# Fitting a minibinder to a four-helix bundle protein

One isoleucine on the target lies where both of the binder's contact helices meet it, in a hydrophobic patch bordered by charged and polar side chains. The target is a ClbS/DfsB family four-helix bundle protein from a Caldilineaceae bacterium, possibly one domain of a larger protein.

Target sequence: MSDEQEPQTCKELNKAMAMAAISLVGWIQDLDEDERTTPGAEGWSVKDHVAHLDVWLRGMVALLRHEDRVAAMGVDAADFESGDFERMNATIYARHRDKSWDEVWGDYMATLDAFNETLTDLDDADLQRPYASFLPDAAEDDGDGAPIVGWIVGNSYHHINEHLPWMQAIVAGQNG

Starting 77-residue minibinder: DDDDDKEALKDARKILEDYMSRGGDDENDDNYFYIVLRFIIKFLESLMDDFDDEDYSDILREAEELFREIRRRRRRQ

The predicted pose of the binder on its target:
């Protein structure tokens, strides 16, 4: 059973996010171009993982701004509504695989900056609002259901922390 | 916890030192580095609430000065 808990405050959320971003940048900045762009055994390069992280975070930035999450991600609406993550992730991969490292990294840096701005606008009570209250045209007190903080965490620092070891394994396989 | 904080601090120091060793004059470095600096500053500020170690205060001051310097250069361009 996991003892890890979702953040209860924006301070906790911001700290966890900063730690994840620092860990990712600290590791990735030492890689050369070949290490960043060579696919691992399962087909994704470090670059492909970064693009994947970027698109999911970009969707969350859009949602927190009361904008269209699906449009921001560039995925098929039916795939999103049905929760078909395999198809959504395949679409994301296909759309971004031919971009250069510099394009992918620049896009991700811009998304991180935008996410940081959205966090600045939230207070602790906002973390407990349901997902539906962030949809376009929703009122702040609209809807019920699970707190938005779970989606924020899952699309931000938890997502980074999940993918970072996988990226590290790709590079380790190149050097063995 | 303290071990996770120490690892993140080590990474933050590495990021700052690597940037400063490159001279800080490359425009492309400045375009992305200030975004990373904002995360470093947020992290260091979170540590200041629970500690009186002057080493963390010195690193925070250095990061803030570097952030202000980068912003000044961007405004002139």
């Amino acid at each position: 059973m996991s003892d890890e808990q979702e953040p209860q405050t924006c301070k906790e959320l911001n700290k966890a996010m900063a730690m994840a971003a620092i860990s990712l940048v600290g590791w990735i900045q030492d890689l050369d171009e070949d290490e960043r762009t060579t696919p691992g055994a399962e087909g994704w390069s470090v670059k492909d993982h970064v693009a994947h992280l970027d698109v999911w975070l970009r969707g969350m930035v859009a949602l927190l701004r009361h904008e269209d999450r699906v449009a921001a991600m560039g995925v098929d609406a039916a795939d999103f509504e049905s929760g078909d993550f395999e198809r959504m992730n395949a679409t994301i991969y296909a759309r971004h695989r031919d971009k250069s490292w510099d394009e992918v990294w620049g896009d991700y840096m811009a998304t991180l900056d935008a996410f940081n701005e959205t966090l600045t606008d939230l207070d602790d009570a906002d973390l407990q609002r349901p997902y539906a209250s962030f949809l376009p045209d929703a009122a702040e007190d609209d809807g019920d259901g699970a707190p938005i903080v779970g989606w924020i965490v899952g699309n931000s620092y938890h997502h980074i922390n999940e993918h970072l070891p996988w990226m590290q394994a790709i590079v380790a396989g190149q050097n063995g | 916890d303290d071990d996770d904080d120490k690892e993140a601090l080590k990474d933050a120091r590495k990021i700052l030192e690597d940037y400063m060793s490159r001279g800080g004059d490359d425009e492309n470095d400045d375009n992305y580095f200030y975004i990373v600096l904002r995360f470093i500053i947020k992290f260091l500020e979170s540590l200041m609430d629970d500690f009186d170690d002057e080493d963390y205060s010195d690193i925070l001051r250095e990061a803030e000065e570097l952030f202000r310097e980068i912003r000044r250069r961007r405004r002139r361009q």

That isoleucine is the target's Ile22. All structures and outcomes here are computed by structure prediction, with nothing measured in an assay. Each mutant is built from the best design so far, called the reference, and compared with it. Replacements are always in the binder.

## 1. Y32H/R38G

Predicted affinity falls sharply with Y32H/R38G. The binder's Tyr32 rests on the target's Trp105, Gly106 and Met109, while its Arg38 forms salt bridges with Asp113 and Glu117. In a shifted pose, His32 lies against Val25 and Trp105, and Gly38 offers only a backbone hydrogen bond to Asn116. Glycine may loosen helix 2, though neither replacement is tested alone.

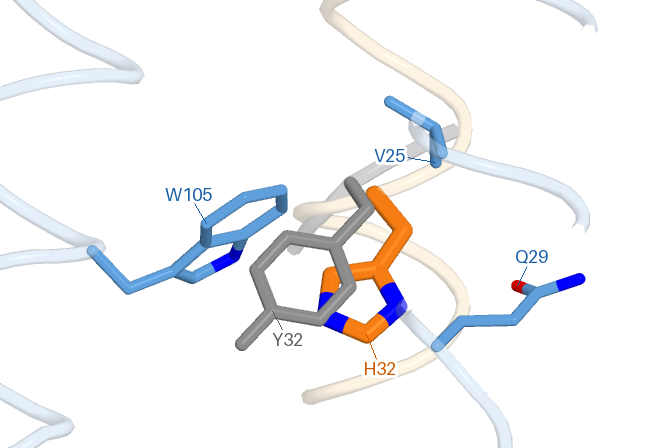
Y32H near Val25, Gln29 and Trp105, with the old binder laid onto the new pose; old side chains are gray, new ones orange and target residues blue. Throughout, dashed lines are the polar contacts of just the one model drawn; a bond that most other predictions lack is treated as absent in the text.

## 2. K14E/I35L

The modelled affinity of K14E/I35L trails the reference by a wide margin. The binder's Lys14 pairs with the target's Asp30 and hydrogen-bonds to the Gly26 backbone, whereas Glu14 finds no lasting partner. Leu35 keeps the target's Met109 but trades Asp113 for Leu112, and the pose moves. Repulsion between Glu14 and Asp30 is one plausible cause.

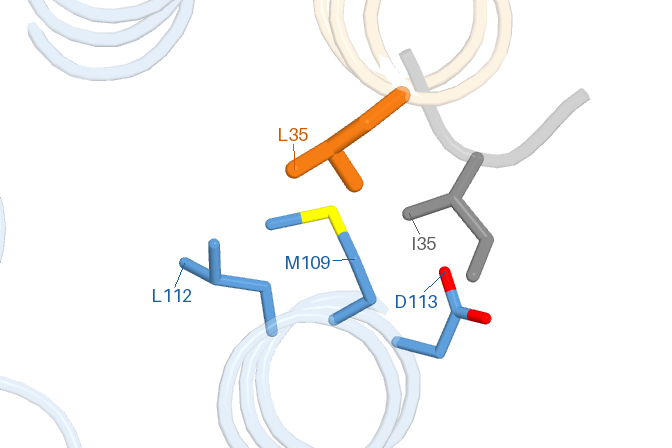
I35L beside the target's Met109, Leu112 and Asp113.

## 3. A12H/I35N

The A12H/I35N mutant is predicted to bind far less tightly than the reference. The binder's Ala12 only grazes the target's Ile22, while Ile35 lies against Met109 and Asp113. Asparagine is a poor partner for methionine and histidine may crowd the interface, but the mutant has no reliable pose in which to check either idea.

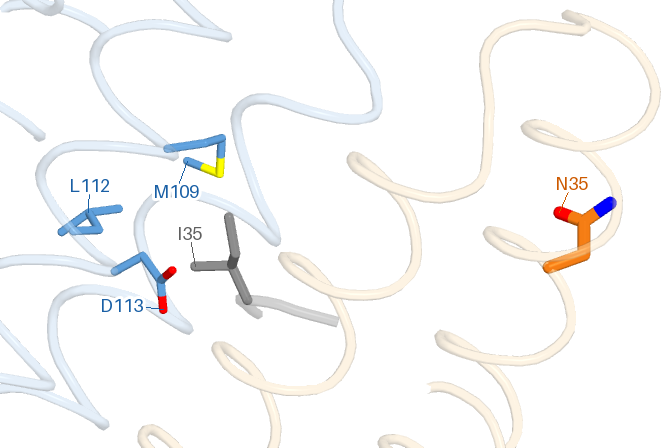
I35N laid onto the earlier design's pose, near the target's Met109, Leu112 and Asp113.

## 4. D18N/Y32H

D18N/Y32H looks like an improvement in predicted binding. The binder's Asp18 hydrogen-bonds to the target's Gln29 but sits close to Asp30, another negative charge. Neutral Asn18 stays against Gln29, and His32 keeps only Met109 of the tyrosine's partners. Relief of repulsion is a reasonable inference, although the pairing hides each replacement's share. Histidine at 32 is evidently not always harmful, which casts more suspicion on the earlier Gly38. Both replacements enter the reference.

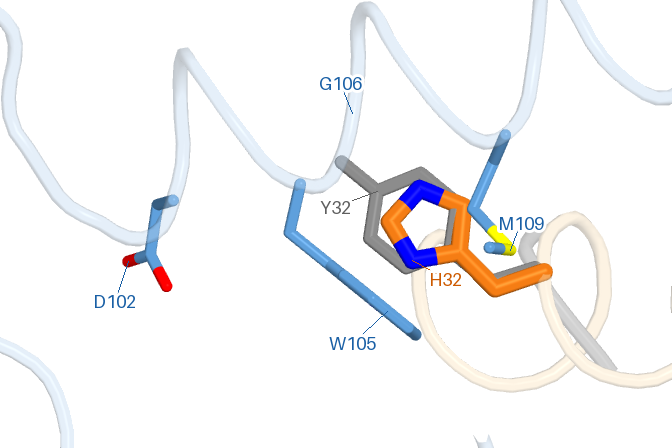
Y32H with the target's Asp102, Trp105, Gly106 and Met109.

## 5. A8F/I15Q

Computed affinity drops steeply after A8F/I15Q. The binder's Ala8 touches the target's Met19, and Phe8 spreads over Lys15, Ala18 and Ile22 as well. Meanwhile, Ile15 covers the target's Ile22, Val25 and Gly26, but Gln15 merely brushes Ile22. The pose shifts, perhaps because the ring wedges helix 1 aside or because polar glutamine fails to anchor it.

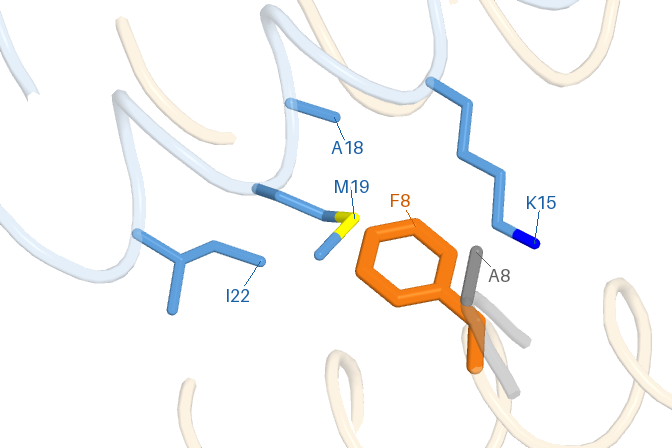
A8F with the target's Lys15, Ala18, Met19 and Ile22, the old binder laid onto the new pose.

## 6. A8V/S46I

The predicted affinity conferred by A8V/S46I exceeds that of the reference. The binder's Val8 keeps alanine's contact with the target's Met19 and also reaches Ile22. Where Ser46 touches only the target's Lys15, Ile46 lies across Lys11, Asn14 and Lys15. Lysine has a long hydrocarbon stem, so both replacements plausibly bury more nonpolar surface. Both are carried forward.

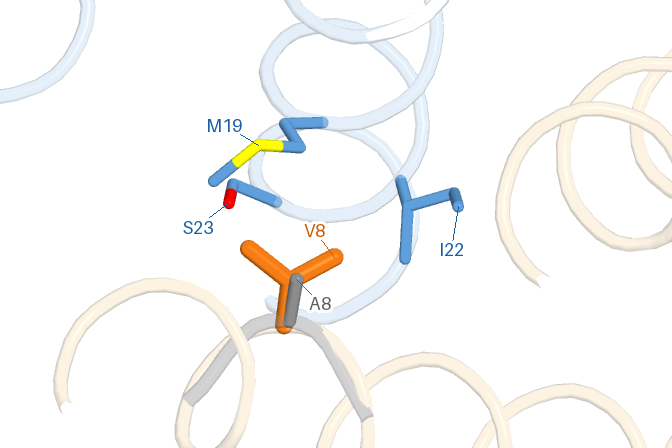
A8V beside the target's Met19, Ile22 and Ser23.

## 7. R38Q/K42R

R38Q/K42R is expected to bind about as tightly as the reference. The binder's Gln38 exchanges arginine's salt bridge with the target's Asp113 for a hydrogen bond to Asn116. Arg42 stays against Asn14 but lacks lysine's hydrogen bonds to Asn14 and Asn116. This polar edge seems adaptable, and the reference stays as it is.

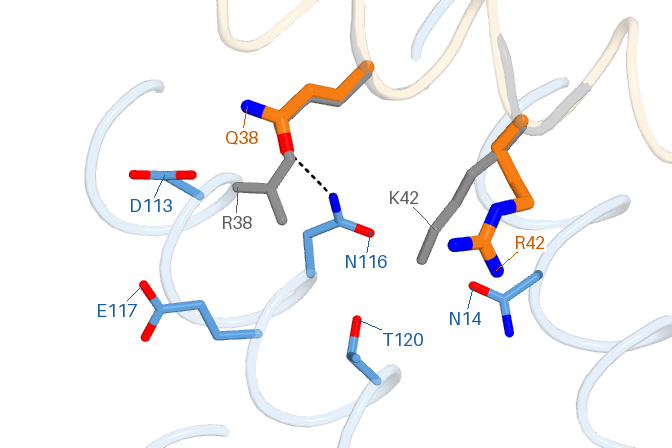
R38Q and K42R with the target's Asn14, Asp113, Asn116, Glu117 and Thr120.

## 8. N18K/I40K

In the prediction, N18K/I40K looks like a long step backward. In the reference, the binder's Asn18 hydrogen-bonds to the target's Gln29, and Ile40 leans on Ile22. No dependable pose emerges for the mutant. Burying the charge of Lys40 beside Ile22 would probably be costly, but Lys18 may also contribute.

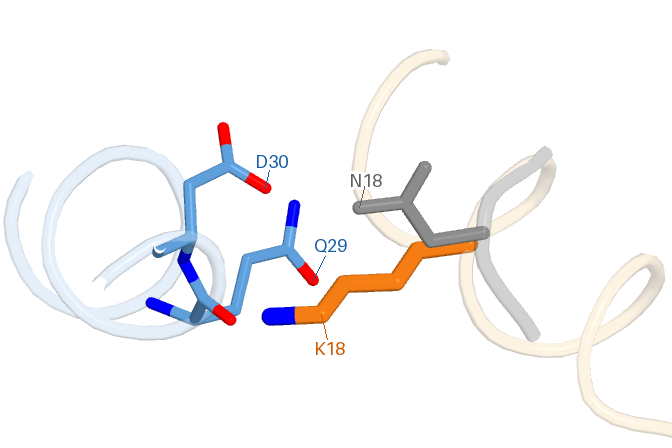
N18K laid onto the earlier design's pose, near the target's Gln29 and Asp30.

## 9. A12F/K14N

Predicted affinity is maintained with A12F/K14N. The binder's Phe12, like alanine, hardly meets the target's Ile22. Asn14 gives up lysine's links to the target's Gly26 and Asp30 and makes a backbone hydrogen bond with Gln29. That salt bridge therefore seems dispensable here, suggesting that the earlier K14E/I35L suffers from more than its loss. Neither replacement is kept.

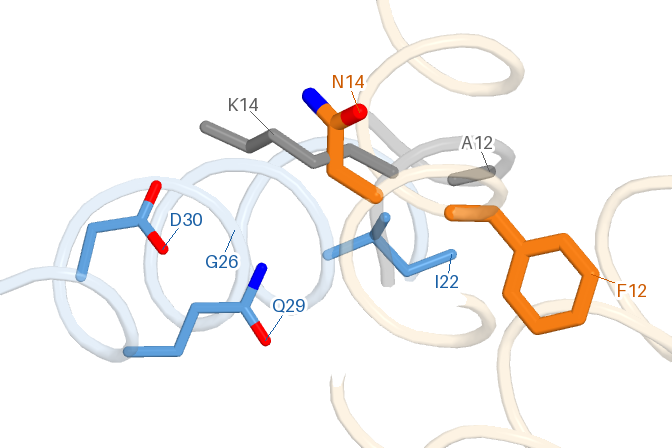
A12F and K14N with the target's Ile22, Gly26, Gln29 and Asp30.

## 10. L47D/D50Y

The computed affinity of L47D/D50Y falls short of the reference. The binder's Leu47 only skims the target's Lys15, and Asp47 forms a salt bridge with it. However, Tyr50 loses aspartate's salt bridge to Lys11 and makes no steady contact of its own. One ion pair replaces another, so the contacts do not fully explain the decline.

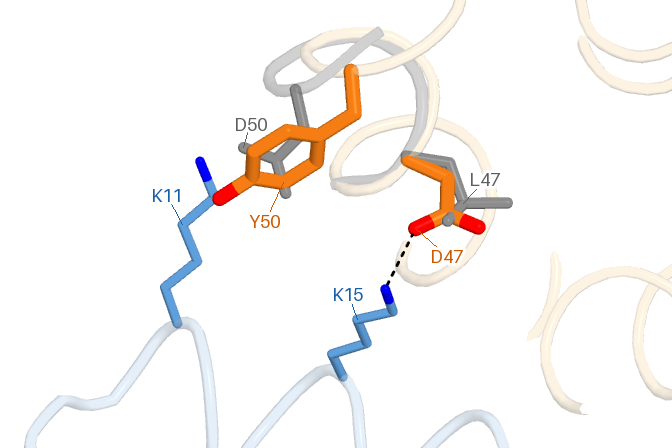
L47D and D50Y near the target's Lys11 and Lys15.

## 11. V8I/F43R

V8I/F43R is predicted to bind much more weakly than the reference. The binder's Phe43 lies on the target's Lys15, Met19 and Ile22. Arg43 instead hydrogen-bonds to Asn14, Asn116 and Thr120, while Ile8 keeps Met19 but trades Ile22 for Lys15. The pose shifts, and the binder's Lys14 loses its partners. The new polar bonds apparently cannot repay the lost hydrophobic fit.

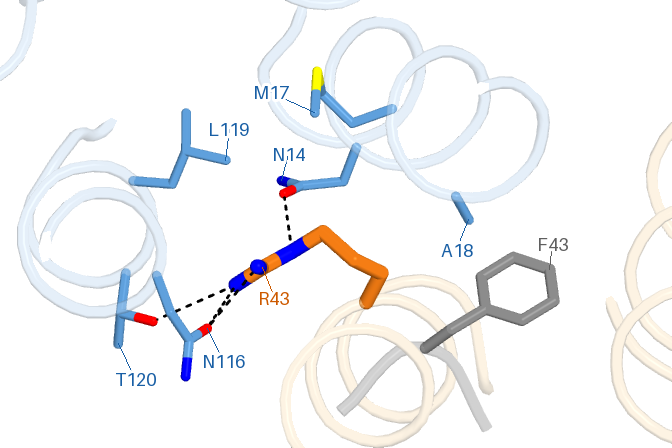
F43R with the target's Asn14, Ala18, Asn116, Leu119 and Thr120, the old binder laid onto the new pose.

## 12. I35Y/I46Y

I35Y/I46Y looks like a major setback for modelled binding. The binder's Tyr35 meets the target's Met109 and Asp113, just as isoleucine does. Tyr46 retains Lys11 and Lys15 but loses Asn14, and the binder's Asp50 parts from Lys11. These modest changes hardly account for so large a drop, although the rings may be too bulky to seat well.

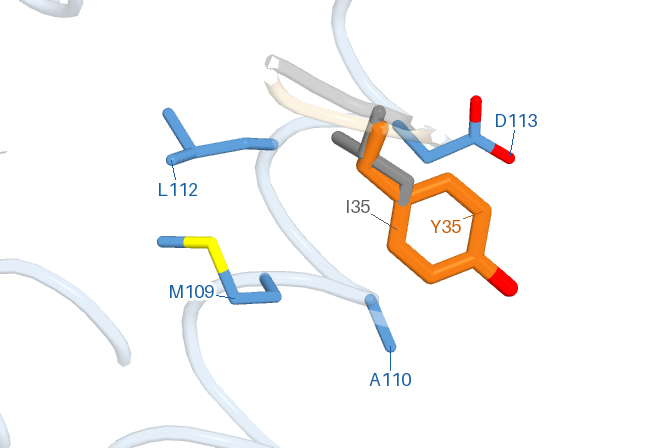
I35Y with the target's Met109, Ala110, Leu112 and Asp113.

## 13. I15R/I40V

Expected affinity decreases greatly with I15R/I40V. The binder's Arg15 keeps the target's Gly26 but abandons Ile22 and Val25, while the smaller Val40 still touches Ile22. The pose moves, as it does in the Gln15 mutant. Both results suggest that position 15 needs a hydrophobic side chain, though neither isolates it.

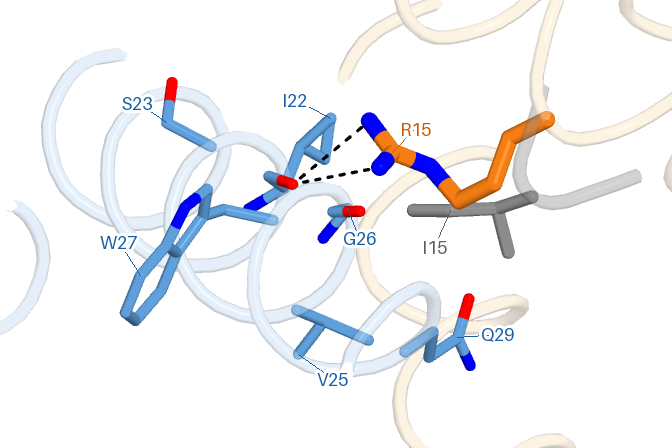
I15R with the target's Ile22, Val25, Gly26 and Gln29.

## 14. R38Q/F43Q

The predicted affinity of R38Q/F43Q lies far below that of the reference. The binder's Gln38 loses the salt bridge to the target's Asp113 without finding a steady substitute. Gln43 touches only Ala18, leaving phenylalanine's place on Lys15, Met19 and Ile22. Since R38Q is tolerated alongside K42R, losing the ring is the likelier cause, in line with the Arg43 mutant.

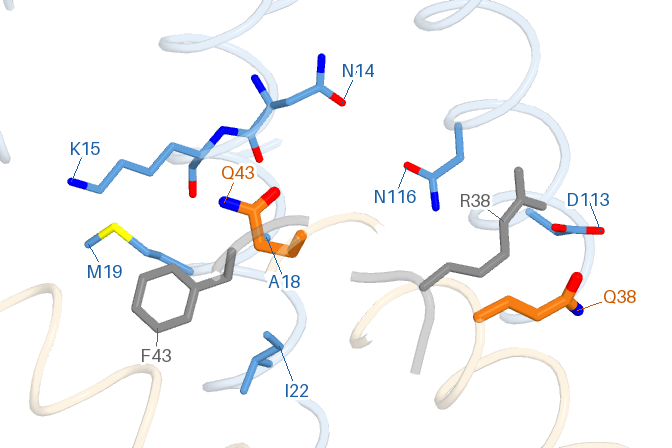
R38Q and F43Q with the target's Lys15, Ala18, Met19, Ile22 and Asp113.

## 15. K14R/F39Y

K14R/F39Y is computed to bind about as well as the reference. The binder's Arg14 preserves lysine's hydrogen bond to the target's Gly26 backbone and its salt bridge with Asp30. Tyr39 occupies phenylalanine's pocket among Met17, Ala18, Ala21, Leu112 and Asn116, adding hydrogen bonds to the Leu112 and Asn116 backbone. These may only repay the cost of taking a hydroxyl out of water. The reference is unchanged.

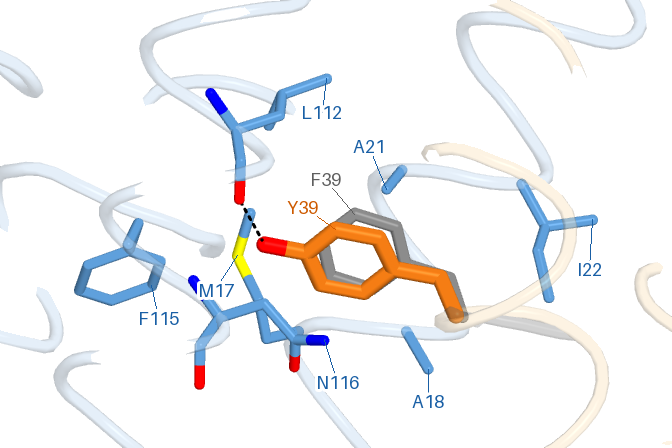
F39Y with the target's Met17, Ala18, Ala21, Leu112 and Asn116.

## What this target wants

The best design carries A8V/D18N/Y32H/S46I. It has a confidently modelled interface and is predicted to bind better than the starting design.

Final sequence: DDDDDKEVLKDARKILENYMSRGGDDENDDNHFYIVLRFIIKFLEILMDDFDDEDYSDILREAEELFREIRRRRRRQ

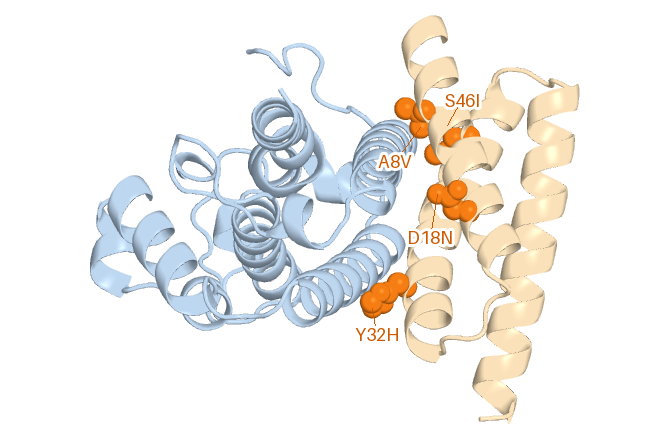
The final complex, with the target pale blue, the binder pale orange and side chains that differ from the start as orange spheres.

The predictions favor a hydrophobic center, with the binder's Val8, Ile15, Ile40 and Phe43 around the target's Ile22 and an aromatic ring at binder position 39 in the pocket by Ala18 and Leu112. They also favor isoleucine at binder position 35, against Met109, and at 46, along the stems of Lys11 and Lys15.

At the edges, the favored binder has neutral asparagine at 18, near the target's Asp30, histidine at 32, and aspartates at 5, 49 and 50 facing the target's lysines. Binder positions 14, 38 and 42 accept some exchanges among basic and amide side chains.

Because replacements come in pairs, the cautions are inferences. The predictions argue against polar or charged side chains at binder positions 15, 40 and 43, an acid at 14, glycine at 38, and large rings at 8, 35 or 46. Extra hydrogen bonds do not appear to make up for a disturbed hydrophobic center.